The target is a bacterial protein containing a 4Fe-4S ferredoxin-type domain, a small fold known for holding iron-sulfur clusters. The site is a patch of short helices and neighboring loops, and the binder is an antibody Fv.

Target sequence: MKKLTIDETYCKGCGLCVDACPKGLLALCEEINRLGFTPATISPENLEACVSCALCAQVCPDVAIRVAREVKEK

Starting design: VH: EVQLVQSGPEVKKPGASIKVSCRASGYTSTNYFITWVRQAPGQGLEWMGWIFLRIGKANSAQKFQGRVTMTTDTSTSTAYMEVRSLRSDDTAVYYCARLGNSLRSYGYYDYWGQGTLVTVSS VL: DIVMTQSPLSLPVTLGQPASISCRSSRGLVNFAGISLLNWFQQRPGQSPRRLIHNASNLDSGVPDRFSGSGSRTDFTLKISRVEAEDVGVYYCMQRRSTPKTFGQGTKVEIK

Backbone model:
């Protein structure tokens, strides 16, 4: 499971998670999706830097963000 | 219209604590951050931290961690910022602010409290 | 911490003339989506601060269009195309790229 997952079908692009991230790892998409929103996103490079603090998920009013602890591969 | 009203000025001795309040009116949502910024006399602005009103989760600059506690009361739409173990160099005007950073969270407006002068002297 | 350095620290200007304020950051402020996470604030004498510019170049609502912002990565500029008496005050840049958020030292604008 990824350290951070954003469900685009729930995220309405309020930007609160972008502001909440202490490392500045999130951004809003530039283009409107099929639902008319600009959801939050994270680059693969920034996902590597995520420390799973879950602040982004906690502030999300759409409950669109899941955060997992680091998953070790066998 | 959104207004942020802060508690009045206070004079404190070193070692005491101060708790500054910031009450929001004219806005029904609790989905926003309150940012705390201070300004020593004749000096520039210093970011202290923020708190998310609905959940009461806060983040602050490392220099203040251990001495500063930020809390909220959602029933009164009020944020609080407490500084413990006050020193003379904590003398400053303390501001609360709500800063809009997204088109979707209703625009790019900011609202600032009037400031609370805290004077720490022996 | 990201250090923000403003220049000049004092800027006497003539009414009706342009003014320009520089801000430099110790680290790049552009995120992976190409957004520069740099804001500009104005503080008039005796007043609370007010944001003028968000994300380097976008005017906040209600801010006169004589204000403009530009720059990228580490070097940013705030311009006033024609200074008015009400523009007297101290101007601050602030990065919101990472915690703690940090301000520049301020640039005091005065009418000479």
């Amino acid at each position: 499971m990824k350290k951070l997952t954003i469900d685009e079908t729930y995220c309405k692009g309020c930007g609160l998670c972008v502001d909440a991230c202490p490392k500045g790892l999130l951004a809003l998409c530039e283009e409107i999706n099929r639902l008319g929103f600009t959801p939050a996103t994270i680059s693969p490079e920034n996902l590597e830097a995520c420390v799973s603090c879950a602040l982004c998920a906690q502030v999300c009013p759409d409950v669109a963000i899941r955060v997992a602890r680091e998953v070790k591969e066998k | 219209e959104v207004q942020l009203v802060q508690s009045g000025p206070e004079v404190k001795k070193p070692g005491a604590s101060i708790k500054v309040s910031c009450r929001a009116s004219g806005y029904t949502s609790t989905n926003y951050f309150i940012t705390w910024v201070r300004q020593a006399p004749g000096q520039g602005l210093e970011w202290m931290g923020w708190i998310f009103l609905r959940i009461g989760k806060a983040n602050s600059a490392q220099k203040f961690q251990g001495r500063v506690t930020m809390t909220t009361d959602t029933s009164t739409s009020t944020a609080y910022m407490e500084v413990r173990s006050l020193r003379s160099d904590d003398t400053a005007v303390y501001y609360c602010a709500r800063l809009g950073n997204s088109l979707r969270s209703y625009g790019y407006y900011d609202y600032w409290g009037q400031g609370t002068l805290v004077t720490v002297s022996s | 911490d990201i250090v923000m350095t403003q220049s000049p620290l004092s800027l006497p200007v003539t009414l009706g003339q342009p003014a320009s304020i520089s801000c430099r950051s110790s680290r790049g402020l552009v995120n992976f989506a190409g957004i520069s996470l740099l804001n500009w604030f104005q503080q008039r004498p005796g007043q609370s601060p007010r944001r003028l510019i968000h994300n380097a170049s976008n005017l906040d609502s209600g801010v006169p269009d004589r204000f403009s912002g530009s720059g990228s990565r580490t070097d940013f500029t705030l311009k006033i195309s024609r200074v008015e008496a009400e523009d007297v005050g101290v101007y601050y840049c602030m990065q919101r790229r990472s915690t703690p958020k940090t301000f520049g030292q301020g640039t005091k604008v005065e009418i000479k």

Binder residues carry H: for the heavy chain or L: for the light chain, while target residues have no prefix. Numbering runs sequentially along each chain, not by an antibody scheme. All structures and effects here come from a structural model: they are plausible predictions, untested by experiment. Each candidate is built on and compared with the template, the best design so far.

Q: L:Phe32, in CDR-L1, lies against Leu26, Ala27, Thr41, Ile42 and Ser43. What comes of L:phenylalanine 32 to tyrosine, with L:leucine 59 to arginine away from the interface and L:serine 98 to valine near Pro22?

A: The candidate ranks about the same, so the template stays. The tyrosine hydrogen bonds to the backbone of Thr41, Ile42 and Ser43 but loses Leu26, perhaps an even trade. L:Val98 grazes Pro22 and Lys23, and L:Arg59 makes no lasting contact.

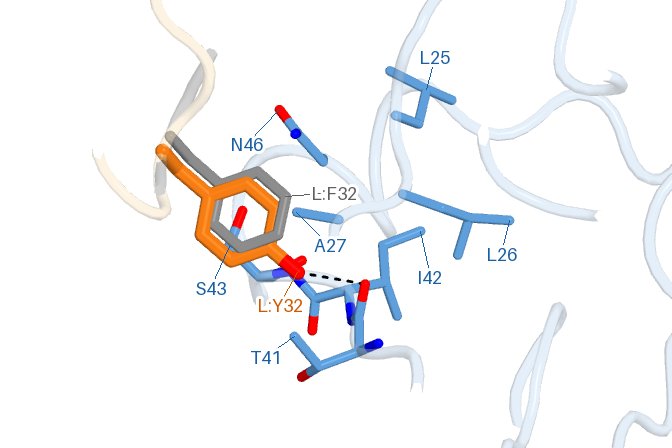
L:phenylalanine 32 to tyrosine near Leu26, Ala27 and Thr41 to Ser43, with the old side chain gray, the new one orange and target residues blue. Throughout, dashed lines are the polar contacts of just the one model drawn; the description keeps to bonds found in a majority of the models.

Q: H:Phe33, in CDR-H1, covers Leu16, Asp19, Ala20 and Val59. In CDR-H2, H:Ile55 rests on Gln58 and H:Asn59 skims Pro22 and Leu55. How about H:phenylalanine 33 to asparagine, H:isoleucine 55 to threonine and H:asparagine 59 to leucine?

A: The predicted effect is strongly negative, with no reliable placement on the target. Asparagine probably covers this largely hydrophobic patch poorly, though the other replacements may contribute.

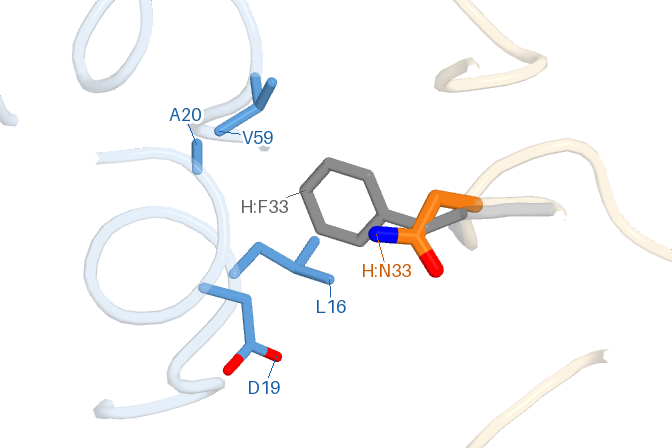
H:phenylalanine 33 to asparagine, overlaid on the template's pose, near Leu16, Asp19, Ala20 and Val59.

Q: H:Arg54 hydrogen bonds to the Val59 backbone. What if H:arginine 54 to tyrosine joins L:phenylalanine 32 to threonine, on the Leu26 and Thr41 loops, and L:serine 98 to isoleucine, by Pro22?

A: This ranks far lower, and the model cannot settle on a complex. Losing either the arginine's hydrogen bond or the broad aromatic ring could be responsible.

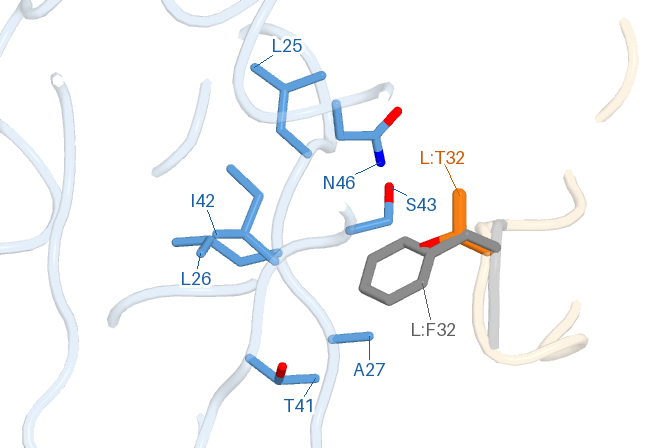
L:phenylalanine 32 to threonine beside Leu26, Ala27, Thr41 and Ser43.

Q: What does H:phenylalanine 33 to leucine, over Leu16, Asp19, Ala20 and Val59, do alongside a repeat of L:phenylalanine 32 to tyrosine and L:leucine 59 to arginine?

A: The calculation disfavors it and leaves the docking uncertain. Both light-chain replacements were tolerated in the first candidate, so suspicion falls on the smaller side chain at H:33.

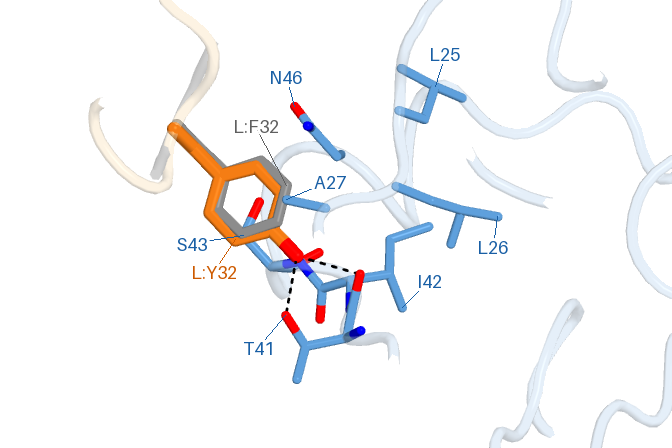
L:phenylalanine 32 to tyrosine among Leu26, Ala27, Ile42 and Ser43.

Q: L:Arg97, in CDR-L3, only brushes Lys23 and Gly24. What is the effect of L:arginine 97 to leucine alone?

A: It is predicted to be positive, and this becomes the template. L:Leu97 forms a backbone-to-backbone hydrogen bond with Gly24, while H:Arg104 loses its bond to the Gly36 backbone. Removing a positive charge near Lys23 may let the loop settle closer.

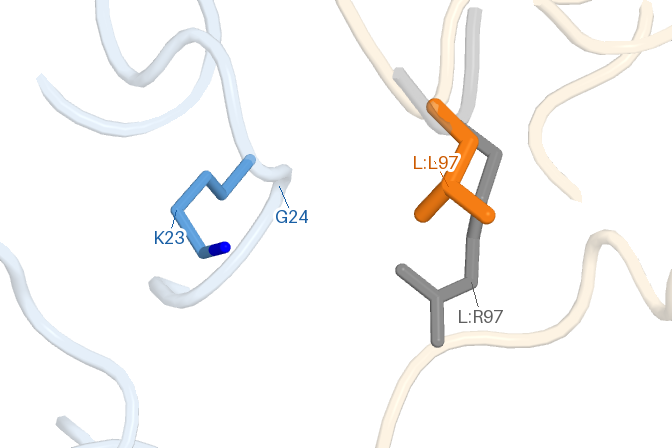
L:arginine 97 to leucine next to Lys23 and Gly24.

Q: H:Lys57 leans on Gln58, H:Arg104 in CDR-H3 now hydrogen bonds to Thr38 and the Gly13 backbone, and L:Thr99 meets Pro22 through packing and a backbone bond. What follows from H:lysine 57 to asparagine, H:arginine 104 to asparagine and L:threonine 99 to leucine?

A: The candidate ranks much worse and has no dependable binding mode. The asparagines may lack reach, or leucine may crowd Pro22.

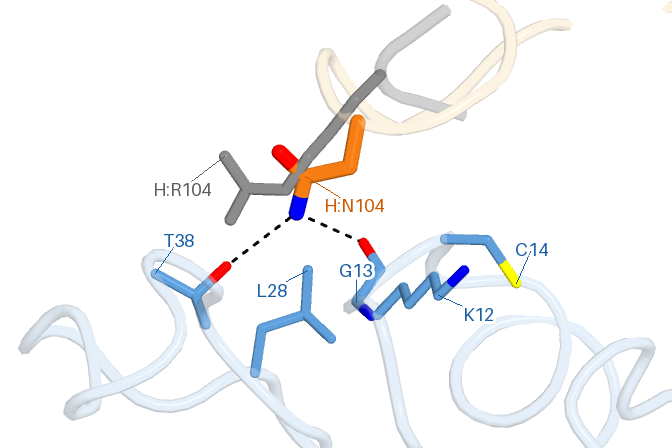
H:arginine 104 to asparagine near Gly13, Cys14 and Thr38.

Q: H:Phe52 shares Leu16 and Val59 with H:Phe33, while L:Phe32 covers the loops around Ala27 and Thr41. How do H:phenylalanine 33 to tyrosine, H:phenylalanine 52 to serine and L:phenylalanine 32 to threonine fare?

A: They are heavily disfavored, and no clear complex emerges. Swapping two rings for small polar groups probably strips away too much packing. Tyrosine at H:33 cannot be judged separately.

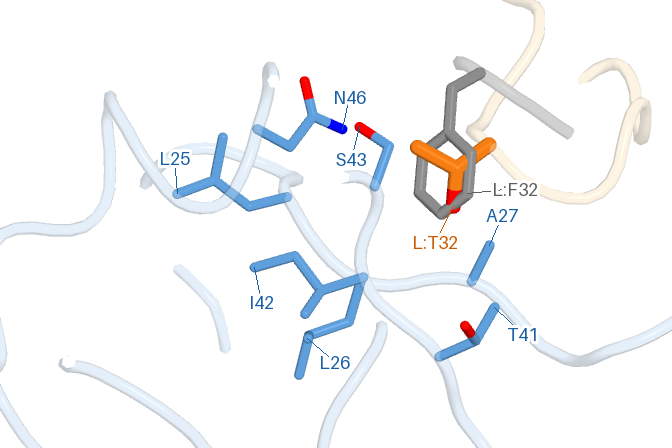
L:phenylalanine 32 to threonine facing Leu26, Ala27, Thr41 and Ile42.

Q: H:Asn59 sits at the edge of Pro22 and Leu55. What about H:asparagine 59 to aspartate?

A: The ranking hardly moves, and the template is kept. The aspartate just reaches Pro22, and packing against Asp19 passes from H:Phe33 to H:Trp50. This peripheral position seems to tolerate a charge on a similarly sized side chain.

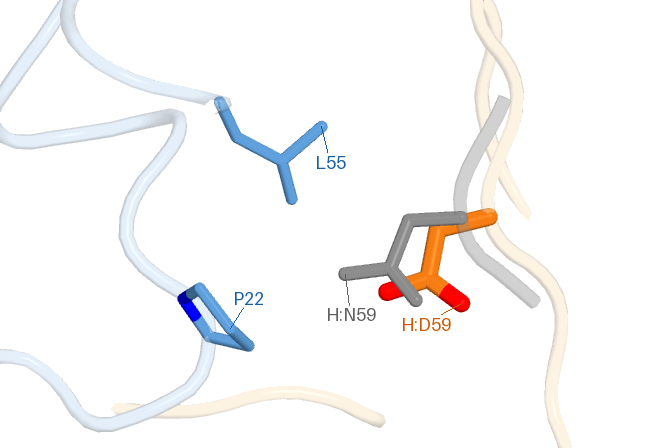
H:asparagine 59 to aspartate beside Pro22 and Leu55.

Q: H:Ile55 contacts Gln58, and H:Asn101 now only skims Asp19. What happens with H:isoleucine 55 to leucine, H:asparagine 101 to phenylalanine and, on the Ala27 and Thr41 loops, L:phenylalanine 32 to tyrosine?

A: The result ranks far lower, without a trustworthy pose. Since the tyrosine was tolerated earlier, the heavy-chain replacements are likelier causes, especially a bulky ring next to charged Asp19.

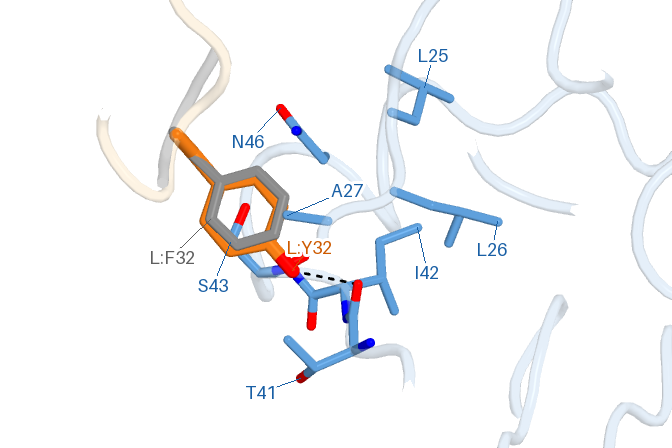
L:phenylalanine 32 to tyrosine near Ala27, Thr41, Ile42 and Ser43.

Q: L:Arg96 forms a salt bridge with Asp19, L:Thr99 sits on Pro22, and L:Ile35 has no regular target partner. What is the effect of L:isoleucine 35 to valine, L:arginine 96 to aspartate and L:threonine 99 to serine?

A: The calculation favors them, and all three enter the template. L:Ser99 keeps both the packing and the backbone bond with Pro22, while L:Val35 and L:Asp96 make no consistent target contact. The salt bridge is evidently dispensable in this combination, but the contacts do not explain the gain.

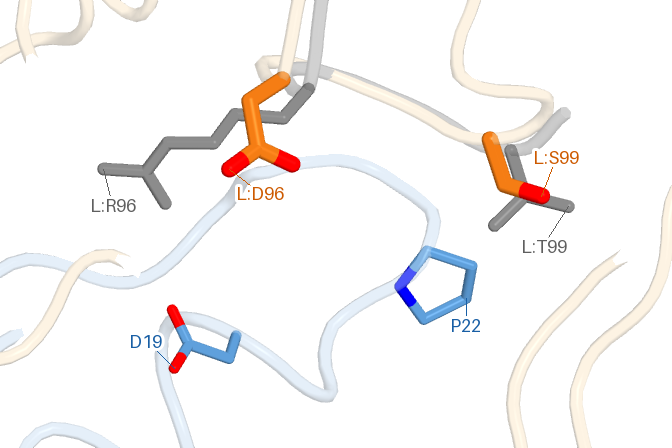
L:threonine 99 to serine and L:arginine 96 to aspartate, with Pro22 and Asp19.

Q: L:Asn31 grazes Leu26 and Ala27, L:Ser98 now rests against Lys23, and L:Ser99 holds Pro22. How does the model treat L:asparagine 31 to aspartate, L:serine 98 to tyrosine and L:serine 99 to histidine?

A: The predicted effect is sharply negative, and the pose becomes unreliable. Two adjacent rings may be too bulky where CDR-L3 meets the target's backbone, although the new charge could also matter.

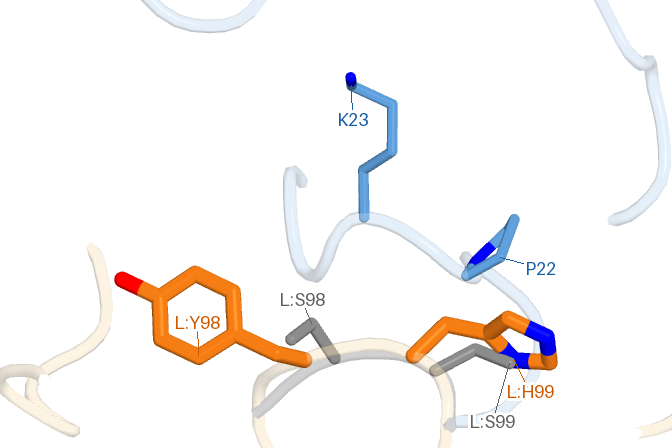
L:serine 99 to histidine and L:serine 98 to tyrosine, superimposed on the template's pose, by Pro22 and Lys23.

Q: H:Gly100 lightly contacts Asp19, and H:Ser105 does likewise with Cys14 and Leu16. What comes of H:glycine 100 to serine and H:serine 105 to glutamine, plus L:serine 99 to glycine at Pro22?

A: This ranks much worse, with no convincing arrangement of the partners. Larger residues might distort CDR-H3, and glycine might loosen CDR-L3.

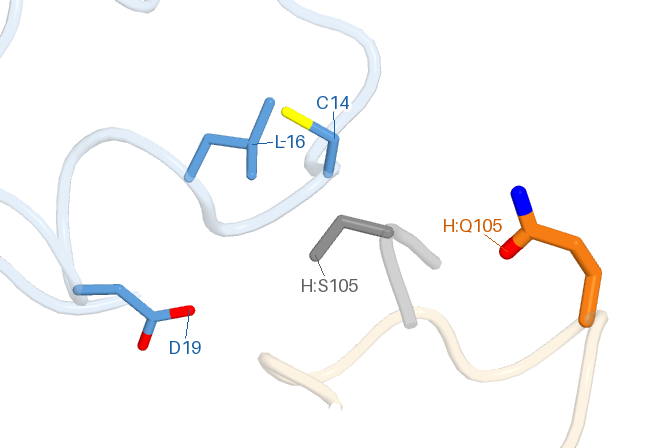
H:serine 105 to glutamine, laid onto the template's pose, near Cys14, Leu16 and Asp19.

Q: H:Arg104 now merely brushes Lys12, Gly13 and Cys14, while H:Phe33 and L:Phe32 still cover their patches around Leu16 and Ala27. What about H:phenylalanine 33 to asparagine, H:arginine 104 to tyrosine and L:phenylalanine 32 to isoleucine?

A: The candidate is strongly disfavored and cannot be placed with confidence. Giving up both phenylalanines is a plausible cause, which leaves the effect of H:Tyr104 unknown.

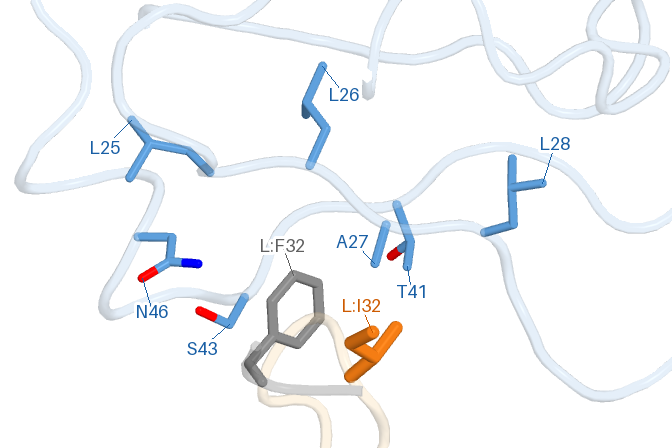
L:phenylalanine 32 to isoleucine beside Leu26, Ala27, Thr41 and Ser43.

Q: H:Asn31 lies at the fringe of Leu16 and Pro61, H:Ser102 just reaches Gly15 and Asp19, and L:Ser98 contacts Lys23. What follows from H:asparagine 31 to aspartate, H:serine 102 to tyrosine and L:serine 98 to valine?

A: The candidate ranks higher and becomes the template. H:Tyr102 spreads across Gly15, Val18 and Leu28, while the other two keep their predecessors' contacts. A ring covering this nonpolar surface is the likeliest explanation, though it is not tested alone.

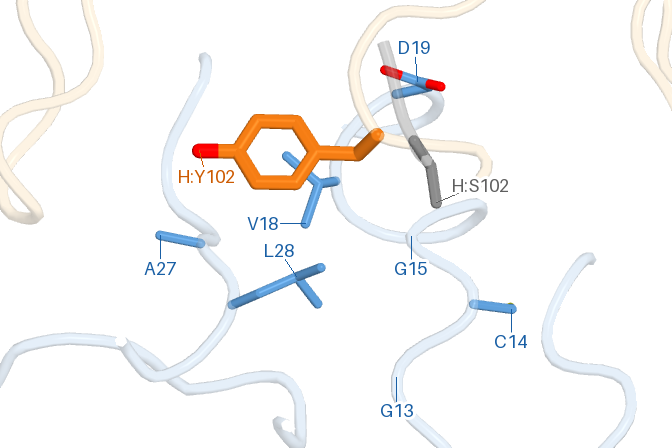
H:serine 102 to tyrosine among Gly15, Val18, Asp19 and Leu28.

Q: L:Ala33 makes glancing contact with Ala27 and Leu28. What does L:alanine 33 to leucine do?

A: The predicted effect is neutral, so the template stands. Leucine packs against Ala27, but H:Arg104 loses a hydrogen bond to Thr38, which may cancel the benefit.

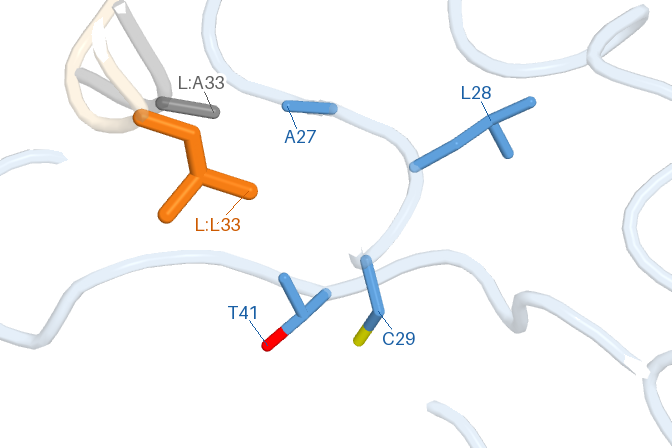
L:alanine 33 to leucine near Ala27 and Leu28.

Q: With H:Phe33 still spanning Leu16, Asp19, Ala20 and Val59, how does H:phenylalanine 33 to leucine fare by itself?

A: It ranks worse. Leucine keeps Leu16 and Val59 but misses Asp19 and Ala20. H:Asp31, H:Trp50 and H:Phe52 pick up some packing, yet H:Arg54 loses its bond to Val59 and H:Tyr102 loses Val18. Hydrophobicity alone seems insufficient here, and the ring's breadth probably matters.

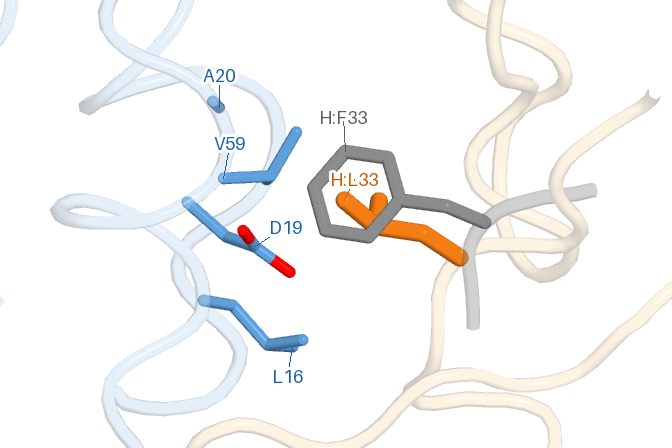
H:phenylalanine 33 to leucine over Leu16, Asp19, Ala20 and Val59.

Q: H:Ile55 rests on Gln58, and H:Ala58 has no stable target contact. What happens when H:isoleucine 55 to asparagine and H:alanine 58 to serine accompany L:alanine 33 to leucine, beside Ala27 and Leu28?

A: The predicted effect is strongly negative, leaving the complex poorly defined. L:Leu33 was neutral alone, which points toward the CDR-H2 replacements, perhaps through lost packing on Gln58.

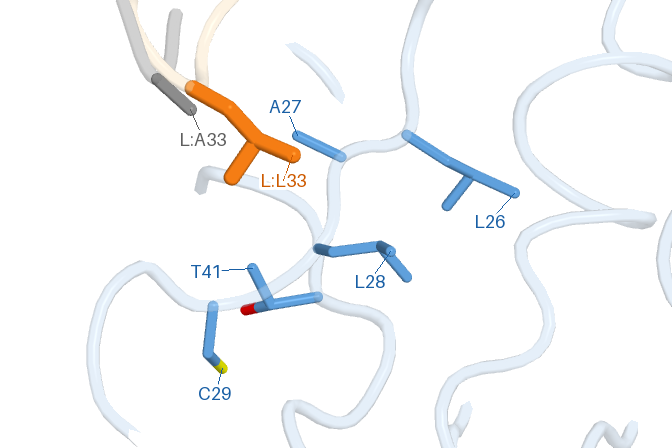
L:alanine 33 to leucine, overlaid on the template's pose, near Leu26, Ala27 and Leu28.

The best design overall is the template that gained H:Tyr102. It carries H:Asp31, H:Tyr102, L:Val35, L:Asp96, L:Leu97, L:Val98 and L:Ser99, ranks far above the start, and has a confidently predicted interface.

Final design: VH: EVQLVQSGPEVKKPGASIKVSCRASGYTSTDYFITWVRQAPGQGLEWMGWIFLRIGKANSAQKFQGRVTMTTDTSTSTAYMEVRSLRSDDTAVYYCARLGNYLRSYGYYDYWGQGTLVTVSS VL: DIVMTQSPLSLPVTLGQPASISCRSSRGLVNFAGVSLLNWFQQRPGQSPRRLIHNASNLDSGVPDRFSGSGSRTDFTLKISRVEAEDVGVYYCMQDLVSPKTFGQGTKVEIK

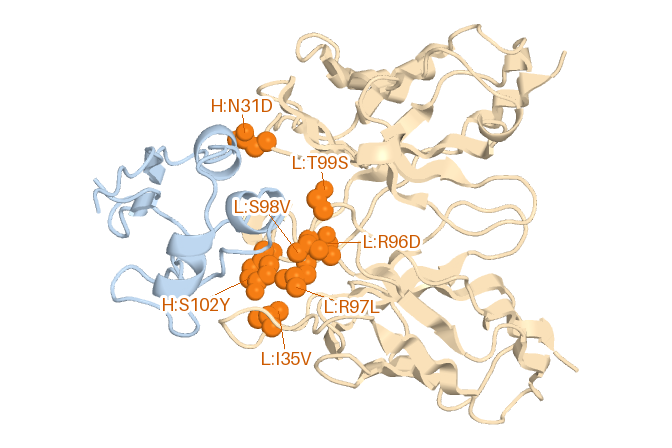
The whole final complex, with the target pale blue, the binder pale orange and side chains that differ from the start as orange spheres.

The predictions favor broad aromatic cover on this target's nonpolar surfaces. H:Phe33 has the clearest evidence, joining H:Trp50 and H:Phe52 over the helical patch of Leu16, Ala20, Leu55 and Val59. H:Leu103 adds packing on Leu16, and H:Tyr102 covers Gly15, Val18 and Leu28. L:32 appears to need a ring against the Ala27 and Thr41 loops, with either phenylalanine or tyrosine acceptable.

Along Pro22 to Gly24, the model favors backbone hydrogen bonds and uncharged, modestly sized side chains: leucine at L:97, valine or serine at L:98, and serine or threonine at L:99. The best design also keeps H:Arg54 bonded to the Val59 backbone, H:Arg104 bonded to Thr38, and H:Ile55 and H:Lys57 against Gln58. Asp19 accepts a hydrogen bond from the H:Asn101 backbone and does not appear to need a salt bridge. L:Asp96 ends up placing a like charge near it, however, so that residue is not a feature to copy uncritically.

Above all, the predictions argue against shrinking H:Phe33. More tentatively, because these replacements came in groups, they discourage removing the rings at H:52 and L:32, replacing H:Ile55, adding bulk at H:101, or crowding L:98 and L:99 with large side chains.